The site considered here on bacterial ribonuclease H posed a problem of mixed chemistry. Aliphatic side chains on its helices lay among lysines, histidines and a glutamate, near a strand that offered an arginine and polar backbone groups. A binder had to cover the nonpolar surface while leaving the charged and polar groups either solvated or suitably paired.

The target sequence was: MKKIDVFTDGACKGNPGPGGWGVLLRMGPHEKEMSGRDPETTNNRMEMTAVIKALNALTEPCEVTLHTDSRYVIDGITKWVHGWKKKGWVNASKQPVRNADLWHDLIEAVARHRVQWEWVRGHSGHPENERVDQLASDAAQSAS

The starting binder was a nanobody of 112 residues: EVQLVESGGGLVQAGGSLRLSCVASGIDGELLWMAWYRQPPGNERDWVATIILDYPAYADSVKGRFTVSRDNAKNTLYLQMNSLEPEDTATYYCWDQIRQIWGQGTLVTVSS

This is the structural model for those sequences.
């Protein structure tokens, strides 16, 4: 399987508000950037969308190292979705799980890849994460 | 100690069927995100199927012929393989994504 590094970030002005997502795909010496915007969204939705878009852009199953500063994404896909599925997609307060639509999309997006989740502290001098932060922020700016 | 042990491999004629099992032992909890991979002789390990919770997914080469399933009461992952072709000949491996462990593999040989 091909090995690829994926860097993602989301940004949003307000909650809800104009948002953007950014992606850097790297396979050896080759890189590709992606971004998009949403005029009315949340930060967590943009973080999730970045990951979904990145994984769906891969044309074949890959070994993916996915770098994100979103604990929400990592904890959700590796821990919380089991409990949510078991309880019919409701949270502890018996309310519908927020972003269930994107959780289903993320489950579908990860299934064919062998994903290693790497949490990175935001704004800690990691050039790739700073690059995708800029992509997401620029997209959010343009969505106003 | 957490272990994954595959079984059910063997020699089968083309067009035949096999059911592979992967039994997990020494785990605390459930099998939440499990996959099957296969390694044809002299080749890299390729993805075959994944089950996350109850959502299955398949490689194009096996879609419609293979079915992945899970029995949490038995801590067992299954792969039902139908309409087997010589190109399906490989060592089949079980993978637990959450625990990051491989099984030992079980050999499937499909003869003409």
């Amino acid at each position: 399987m091909k090995k690829i590094d994926v860097f993602t970030d989301g940004a949003c002005k307000g909650n809800p508000g104009p948002g953007g997502w950014g992606v850097l795909l790297r396979m050896g010496p080759h890189e590709k950037e992606m971004s998009g915007r949403d005029p009315e969204t949340t930060n967590n939705r943009m973080e999730m969308t970045a990951v979904i878009k990145a994984l769906n852009a891969l044309t074949e199953p890959c070994e993916v190292t996915l770098h994100t500063d979103s604990r929400y994404v990592i904890d959700g896909i590796t821990k919380w979705v089991h409990g949510w599925k078991k309880k019919g997609w409701v949270n502890a307060s018996k309310q519908p799980v927020r972003n269930a639509d994107l959780w289903h999309d993320l489950i579908e997006a990860v299934a064919r890849h062998r994903v290693q989740w790497e949490w990175v502290r935001g704004h800690s001098g990691h050039p790739e994460n700073e690059r995708v932060d800029q992509l997401a922020s620029d997209a959010a700016q343009s969505a106003s | 100690e957490v272990q994954l042990v595959e079984s059910g491999g063997g020699l089968v004629q083309a067009g035949g069927s096999l059911r592979l099992s992967c039994v997990a032992s020494g785990i605390d909890g459930e099998l939440l995100w499990m996959a099957w991979y296969r390694q044809p002789p002299g080749n890299e390990r390729d993805w075959v199927a994944t089950i996350i919770l109850d959502y299955p997914a398949y490689a194009d080469s096996v879609k419609g012929r293979f079915t992945v399933s899970r029995d949490n009461a038995k801590n067992t992952l299954y792969l039902q393989m139908n309409s087997l072709e010589p190109e399906d000949t490989a060592t089949y491996y079980c993978w637990d994504q959450i625990r990051q462990i491989w099984g030992q593999g079980t050999l499937v040989t499909v003869s003409s």

Residues were numbered sequentially along each chain, without an antibody numbering scheme. All structures were predicted, and every effect came from comparing modelled interfaces rather than from measurement. At each step, a script introduced mutations into the best design so far, termed the incumbent.

## Step 1: positions 53 and 55

The binder's CDR2 received two mutations, leucine 53 to serine and tyrosine 55 to phenylalanine. Leu53 had rested against the target's Val81, His82 and Lys85, while Tyr55 had touched Lys85 and Ile107 and hydrogen-bonded to His104. Predicted binding moved in neither direction to any clear extent, and the starting design remained the incumbent.

Ser53 still touched target Lys85 and formed a hydrogen bond to His82. Phe55, lacking the hydroxyl, lost the bond to target His104 and lay against Ile107 and Glu108. The gains and losses may have roughly cancelled.

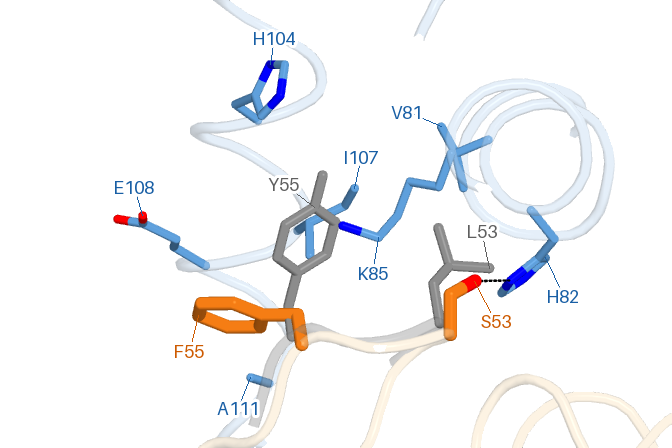
Leucine 53 to serine and tyrosine 55 to phenylalanine, with old side chains in gray, new ones in orange and target residues, including His82, Lys85, His104 and Ile107, in blue. Each close-up shows one of several predicted models, with close polar atoms joined by dashes; the text goes by what most predictions agree on, which may be fewer bonds.

## Step 2: positions 50 and 52

This step changed threonine 50 to serine and isoleucine 52 to glycine, both in CDR2. Thr50 had touched target Ala111 and hydrogen-bonded to its backbone, and Ile52 had covered target Ile107 and Ala111. With these mutations, the binder was predicted to hold the target far less firmly, and the pair was discarded.

The variant could not be placed reliably on the target, so its contacts were unknown. Both mutations removed nonpolar bulk, and glycine also makes a backbone more flexible, so either looser packing or a less ordered loop could have been responsible.

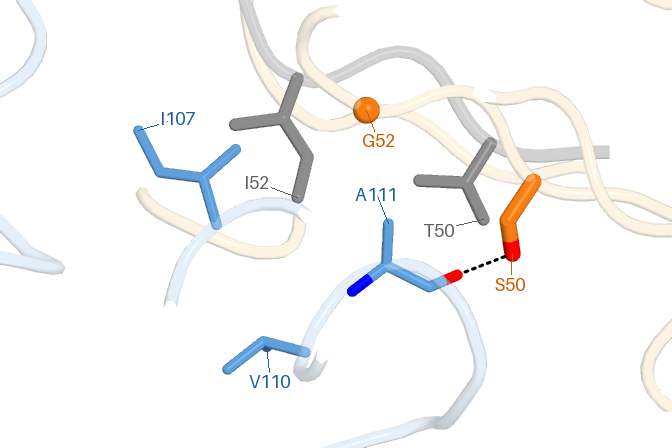
Threonine 50 to serine and isoleucine 52 to glycine, shown with target Ile107, Val110 and Ala111.

## Step 3: positions 54 and 55

The CDR2 mutations were aspartate 54 to tyrosine and tyrosine 55 to phenylalanine. Asp54 had formed a salt bridge with target Lys85, and Tyr55 had contacted target Lys85, His104 and Ile107. Owing to the two changes, the modelled complex weakened greatly, and the incumbent stood.

No dependable binding geometry emerged. Because Phe55 had been tolerated in step 1, suspicion fell on the exchange of a charge-paired aspartate for a bulky neutral ring, although that mutation was not tested alone.

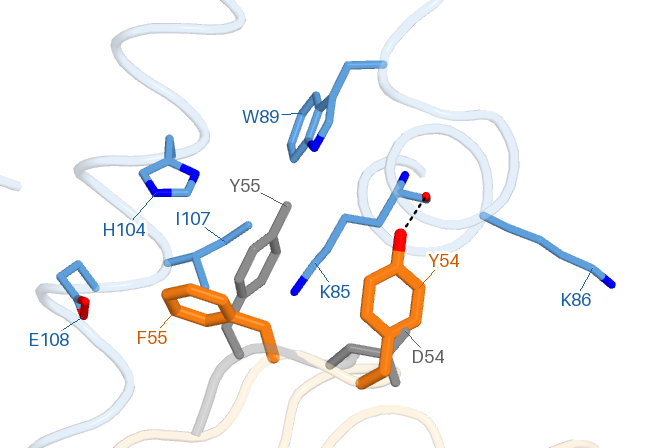
Aspartate 54 to tyrosine and tyrosine 55 to phenylalanine, with target residues including Lys85, Lys86, His104 and Ile107.

## Step 4: positions 55 and 95

Tyrosine 55 to phenylalanine was combined with tryptophan 95 to leucine in CDR3. Tyr55 had met the target's Lys85, His104 and Ile107, while Trp95 had lain against Arg114 on a target strand. The expected direction of binding was essentially level, and neither mutation was carried forward.

Phe55 touched only target Ile107, and Leu95 still reached target Arg114. Around that arginine, the binder's Tyr37 lost contact, while its Gln97 gained contact and its Gln100 formed a hydrogen bond. This rearrangement may have compensated for the smaller side chain.

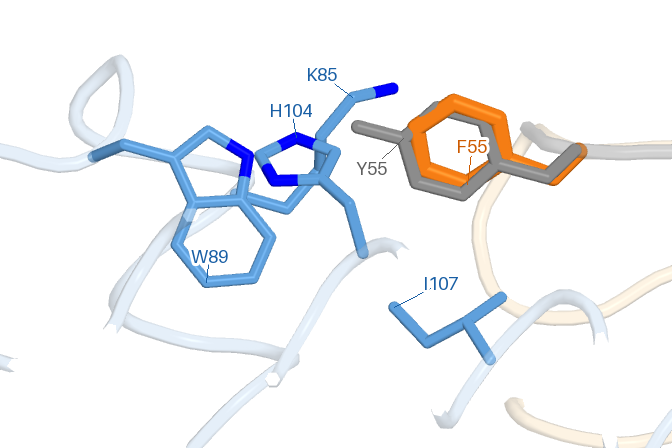
Tyrosine 55 to phenylalanine, shown with target Lys85, Trp89, His104 and Ile107.

## Step 5: positions 55 and 97

The binder received tyrosine 55 to methionine in CDR2 and glutamine 97 to isoleucine in CDR3. Tyr55 had contacted target Lys85, His104 and Ile107, and Gln97 had hydrogen-bonded to the backbone of target Val115. With this pair, the binder held the target much less firmly in the prediction, and the incumbent was retained.

The complex was too uncertain for contacts to be assigned. An isoleucine side chain cannot hydrogen-bond and may have suited the strand's polar backbone poorly, but a contribution from methionine could not be excluded.

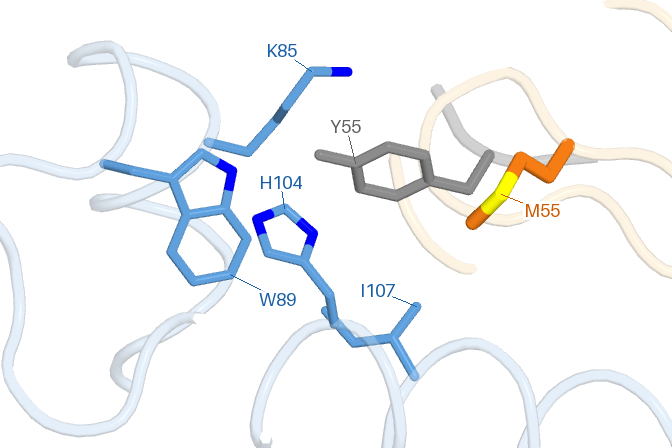
Tyrosine 55 to methionine, shown with target Lys85, Trp89, His104 and Ile107.

## Step 6: positions 32 and 55

Leucine 32 to phenylalanine in CDR1 accompanied tyrosine 55 to valine in CDR2. Leu32 had touched target His82, and Tyr55 had contacted target Lys85, His104 and Ile107. Owing to these mutations, the predicted complex strengthened, and the variant became the incumbent.

Phe32 spanned the target's Thr78 and His82, whereas Val55 made no persistent contact. The larger ring plausibly covered the helix more fully, although the two effects were not separated. The contacts of Tyr55 were evidently dispensable in this setting.

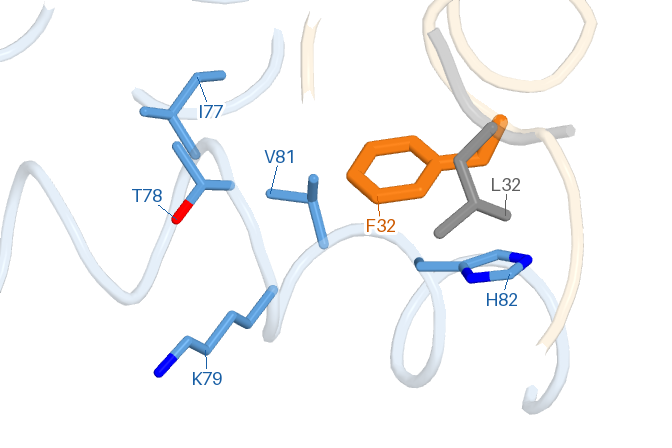
Leucine 32 to phenylalanine, with target residues including Thr78, Val81 and His82.

## Step 7: positions 33 and 53

The mutations were tryptophan 33 to leucine in CDR1 and leucine 53 to glutamine in CDR2. Trp33 had bridged the target's Ile77 and Val110, and Leu53 had lain against its Val81, His82 and Lys85. Predicted binding went steeply downward, and both changes were dropped.

No trustworthy arrangement of the two proteins was obtained. Since a polar serine had been tolerated at position 53 in step 1, the likelier cause was loss of the broad indole, whose reach leucine could not match.

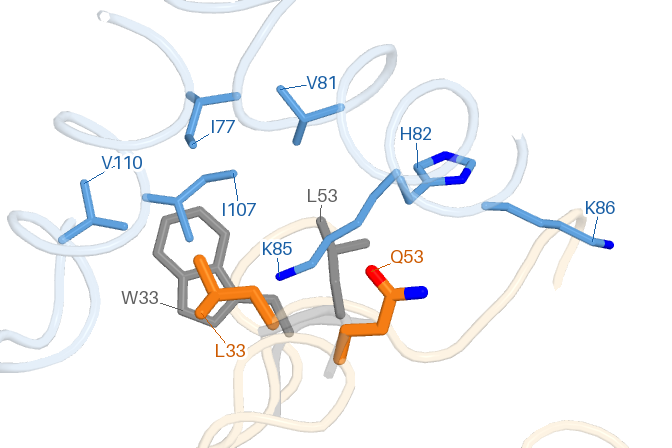
Tryptophan 33 to leucine and leucine 53 to glutamine, with target residues including Ile77, Val81, His82 and Val110.

## Step 8: positions 53 and 100

Leucine 53 to serine was paired with glutamine 100 to glutamate in CDR3. Leu53 had touched target Val81, His82 and Lys85, and Gln100 had hydrogen-bonded to target Gln116. With these changes, the binder was expected to hold the target less firmly, and the incumbent stayed.

Ser53 retained only target Lys85, and Glu100 scarcely reached target Gln116. The binder's Phe32 and Val55 gained contacts with target Val81 and Ile107, respectively. These apparently did not offset the reduced coverage at position 53, the lost hydrogen bond, or both.

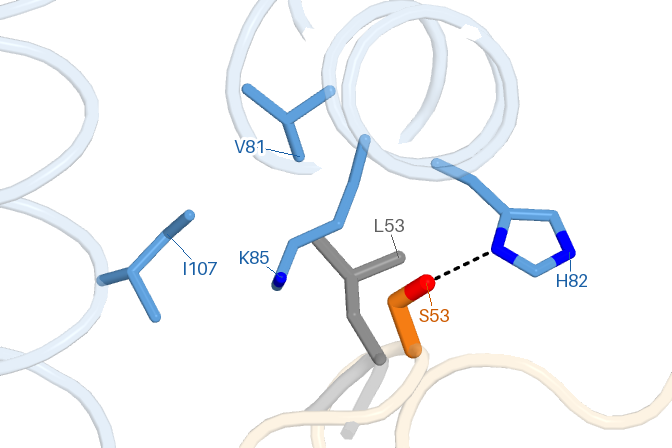
Leucine 53 to serine, shown with target Val81, His82, Lys85 and Ile107.

## Step 9: positions 50 and 95

This step introduced threonine 50 to serine in CDR2 and tryptophan 95 to isoleucine in CDR3. Thr50 had both touched and hydrogen-bonded to target Ala111, and Trp95 had rested on target Arg114. As a result of the pair, the modelled complex weakened markedly, and the variant was set aside.

Ser50 kept the backbone hydrogen bond but not the packing, and Ile95 only grazed the arginine. The binder's Trp47, Ile52 and Val55 gained contacts, but its Phe32 left target Thr78, and its Glu44 and Gln97 lost their bonds to the backbones of target Met1 and Val115. Such scattered changes suggested that the smaller side chains had let the binder settle differently.

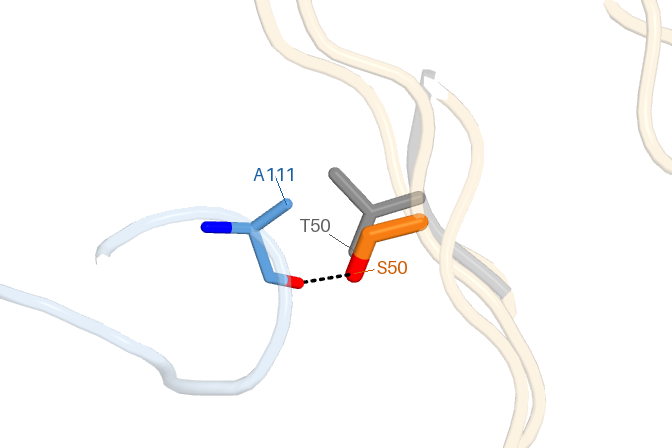
Threonine 50 to serine, shown with target Ala111.

## Step 10: positions 56 and 57

CDR2 received proline 56 to lysine and alanine 57 to lysine. Pro56 had made no lasting contact with the target, and Ala57 had only brushed target Ala111. The direction of predicted binding was upward, and both lysines entered the incumbent.

Lys57 formed a salt bridge with target Glu108 and lay against Ala111, while Lys56 found no steady partner. The binder's Asp54 and Val55 also gained packing against target Lys85 and Ile107, respectively. Lysine seemed to suit position 57 by offering a hydrocarbon stem to the alanine and a positive tip to the glutamate, though removing the proline might also have helped the loop adjust.

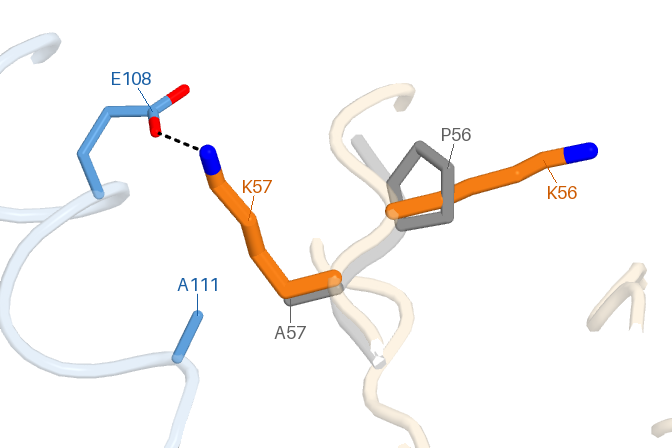
Proline 56 to lysine and alanine 57 to lysine, shown with target Glu108 and Ala111.

## Step 11: positions 52 and 55

The mutations, both in CDR2, were isoleucine 52 to valine and valine 55 to arginine. Ile52 had covered target Ile107 and Ala111, and Val55 had touched the same isoleucine. With this pair, the binder held the target less firmly in the model, and neither change was kept.

Val52 no longer reached target Ala111. Arg55 touched target Ile107, hydrogen-bonded to the side chain and backbone of His104, and formed a salt bridge with Glu108. These added contacts did not explain the decline. Lost packing may have outweighed them, or the arginine may have competed with the binder's Lys57 for the glutamate.

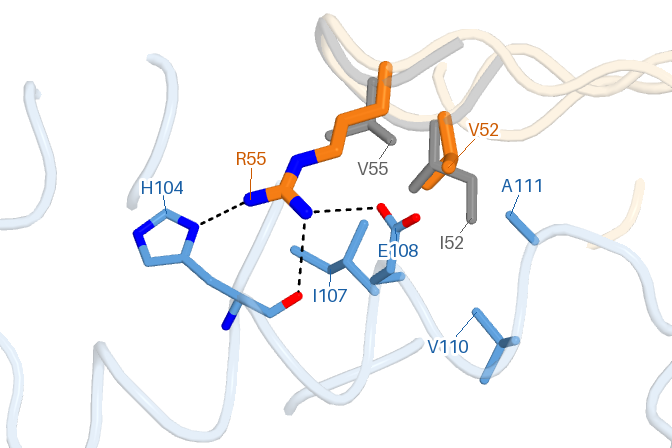
Isoleucine 52 to valine and valine 55 to arginine, with target residues including His104, Ile107, Glu108 and Ala111.

## Step 12: positions 50 and 97

Threonine 50 to isoleucine in CDR2 was combined with glutamine 97 to arginine in CDR3. Thr50 had sat against target Ala111 and bonded to its backbone, and Gln97 had bonded to the backbone of target Val115. Owing to these mutations, the computed complex weakened severely, leaving the incumbent in place.

The binder's position could not be established. Isoleucine removed a hydroxyl, and arginine introduced a positive charge near target Arg114, so either backbone hydrogen bond could have been disrupted.

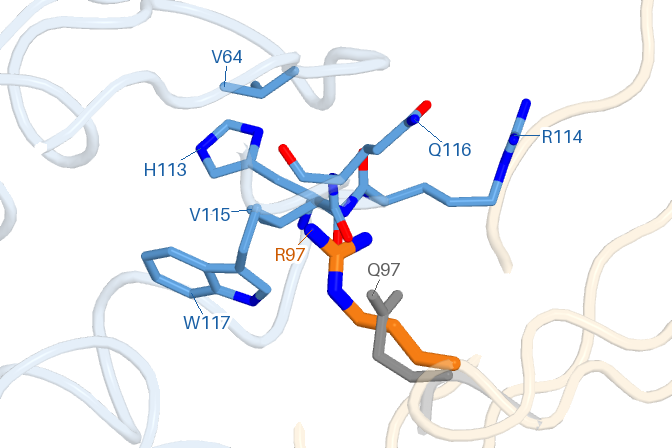
Glutamine 97 to arginine, with the variant superimposed on the incumbent's pose, near target Arg114, Val115 and Gln116.

## Step 13: positions 50 and 54

CDR2 received threonine 50 to aspartate and aspartate 54 to tryptophan. Thr50 had engaged target Ala111, and Asp54 had both touched and formed a salt bridge with target Lys85. Expected binding turned sharply downward, and the pair was rejected.

The prediction yielded no credible docking. Burying a carboxylate beside the alanine would probably have been costly, and, as in step 3, an aromatic ring at position 54 could not supply the salt bridge. Either might have sufficed.

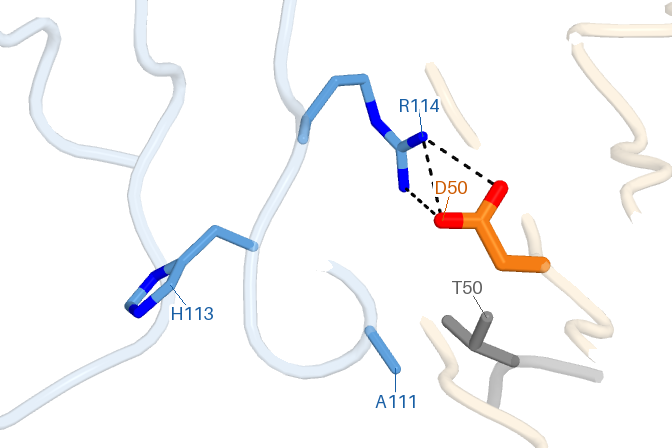
Threonine 50 to aspartate, shown with target Ala111, His113 and Arg114.

## Step 14: positions 33 and 95

This step changed tryptophan 33 to aspartate in CDR1 and tryptophan 95 to aspartate in CDR3. Trp33 had covered target Ile77 and Val110, and Trp95 had lain against target Arg114. With both aspartates, the binder was predicted to hold the target far less firmly, and the incumbent was unchanged.

Asp33 hydrogen-bonded to target His82, Asp95 formed a salt bridge with target Arg114, and Leu53 reached target Ile107. However, the binder's Glu30 lost target His82, and its Phe32 lost target Thr78. The new polar pairs probably could not replace the nonpolar surface buried by the indole rings.

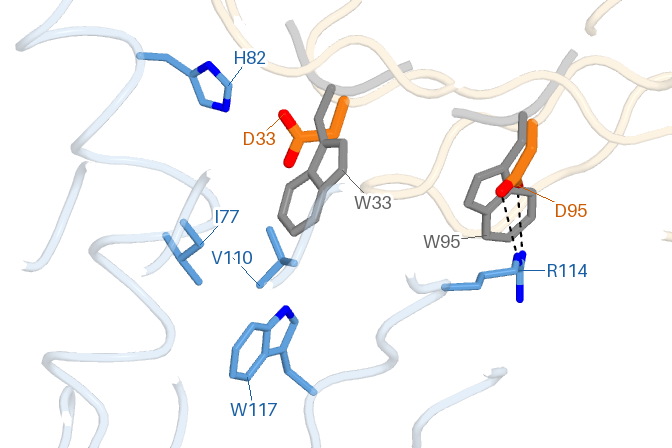
Tryptophan 33 to aspartate and tryptophan 95 to aspartate, with target residues including Ile77, His82, Val110 and Arg114.

## Step 15: positions 30 and 50

Glutamate 30 to valine in CDR1 accompanied threonine 50 to arginine in CDR2. Glu30 had touched and hydrogen-bonded to target His82 and formed a salt bridge with Lys86, while Thr50 had engaged target Ala111. Owing to the pair, the modelled complex weakened greatly, and neither mutation was adopted.

No reliable interface was available to inspect. Valine could not reproduce the polar interactions of glutamate, and arginine may have been too large for the space threonine had filled, but their contributions were unresolved.

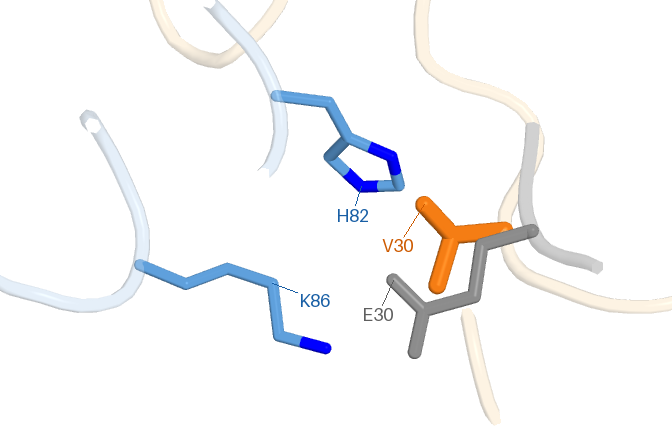
Glutamate 30 to valine, with the variant superimposed on the incumbent's pose, beside target His82 and Lys86.

## The resulting design and the target's preferences

The best design overall was the incumbent from step 10, whose predicted binding was far better than that of the starting nanobody. It carried leucine 32 to phenylalanine, tyrosine 55 to valine, proline 56 to lysine and alanine 57 to lysine.

Its sequence was: EVQLVESGGGLVQAGGSLRLSCVASGIDGELFWMAWYRQPPGNERDWVATIILDVKKYADSVKGRFTVSRDNAKNTLYLQMNSLEPEDTATYYCWDQIRQIWGQGTLVTVSS

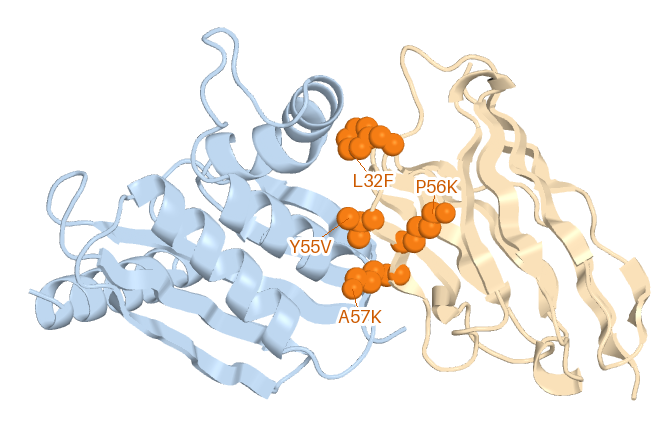
The whole final complex, with the target in pale blue, the binder in pale orange and the side chains that differ from the start as orange spheres.

Because mutations came in pairs, preferences at single positions remained inferences. The predictions favored substantial nonpolar side chains over the target's helices: binder Phe32 on target Thr78 and His82, Trp33 on target Ile77 and Val110, and Ile52 on target Ile107 and Ala111. At binder position 50 they favored threonine, which gave Ala111 both packing and a backbone hydrogen bond. Every variant that replaced it fared far worse.

Around this core, they favored complementary charges, with binder Glu30, Asp54 and Lys57 facing target Lys86, Lys85 and Glu108, respectively. Along the strand, they favored binder Gln97 at the backbone of target Val115 and a hydrophobic residue at position 95 against target Arg114, either tryptophan or, in one pairing, leucine. The framework contacts of binder Tyr37, Glu44, Trp47 and Trp102 were never probed by mutation. Position 55 was the most permissive, and serine at position 53 was tolerated in only one of two pairings.

The predictions argued against shrinking the binder's Trp33 or Ile52, replacing its Thr50 or Gln97, exchanging its paired acidic residues for hydrophobic ones, and giving up nonpolar packing in return for additional polar contacts.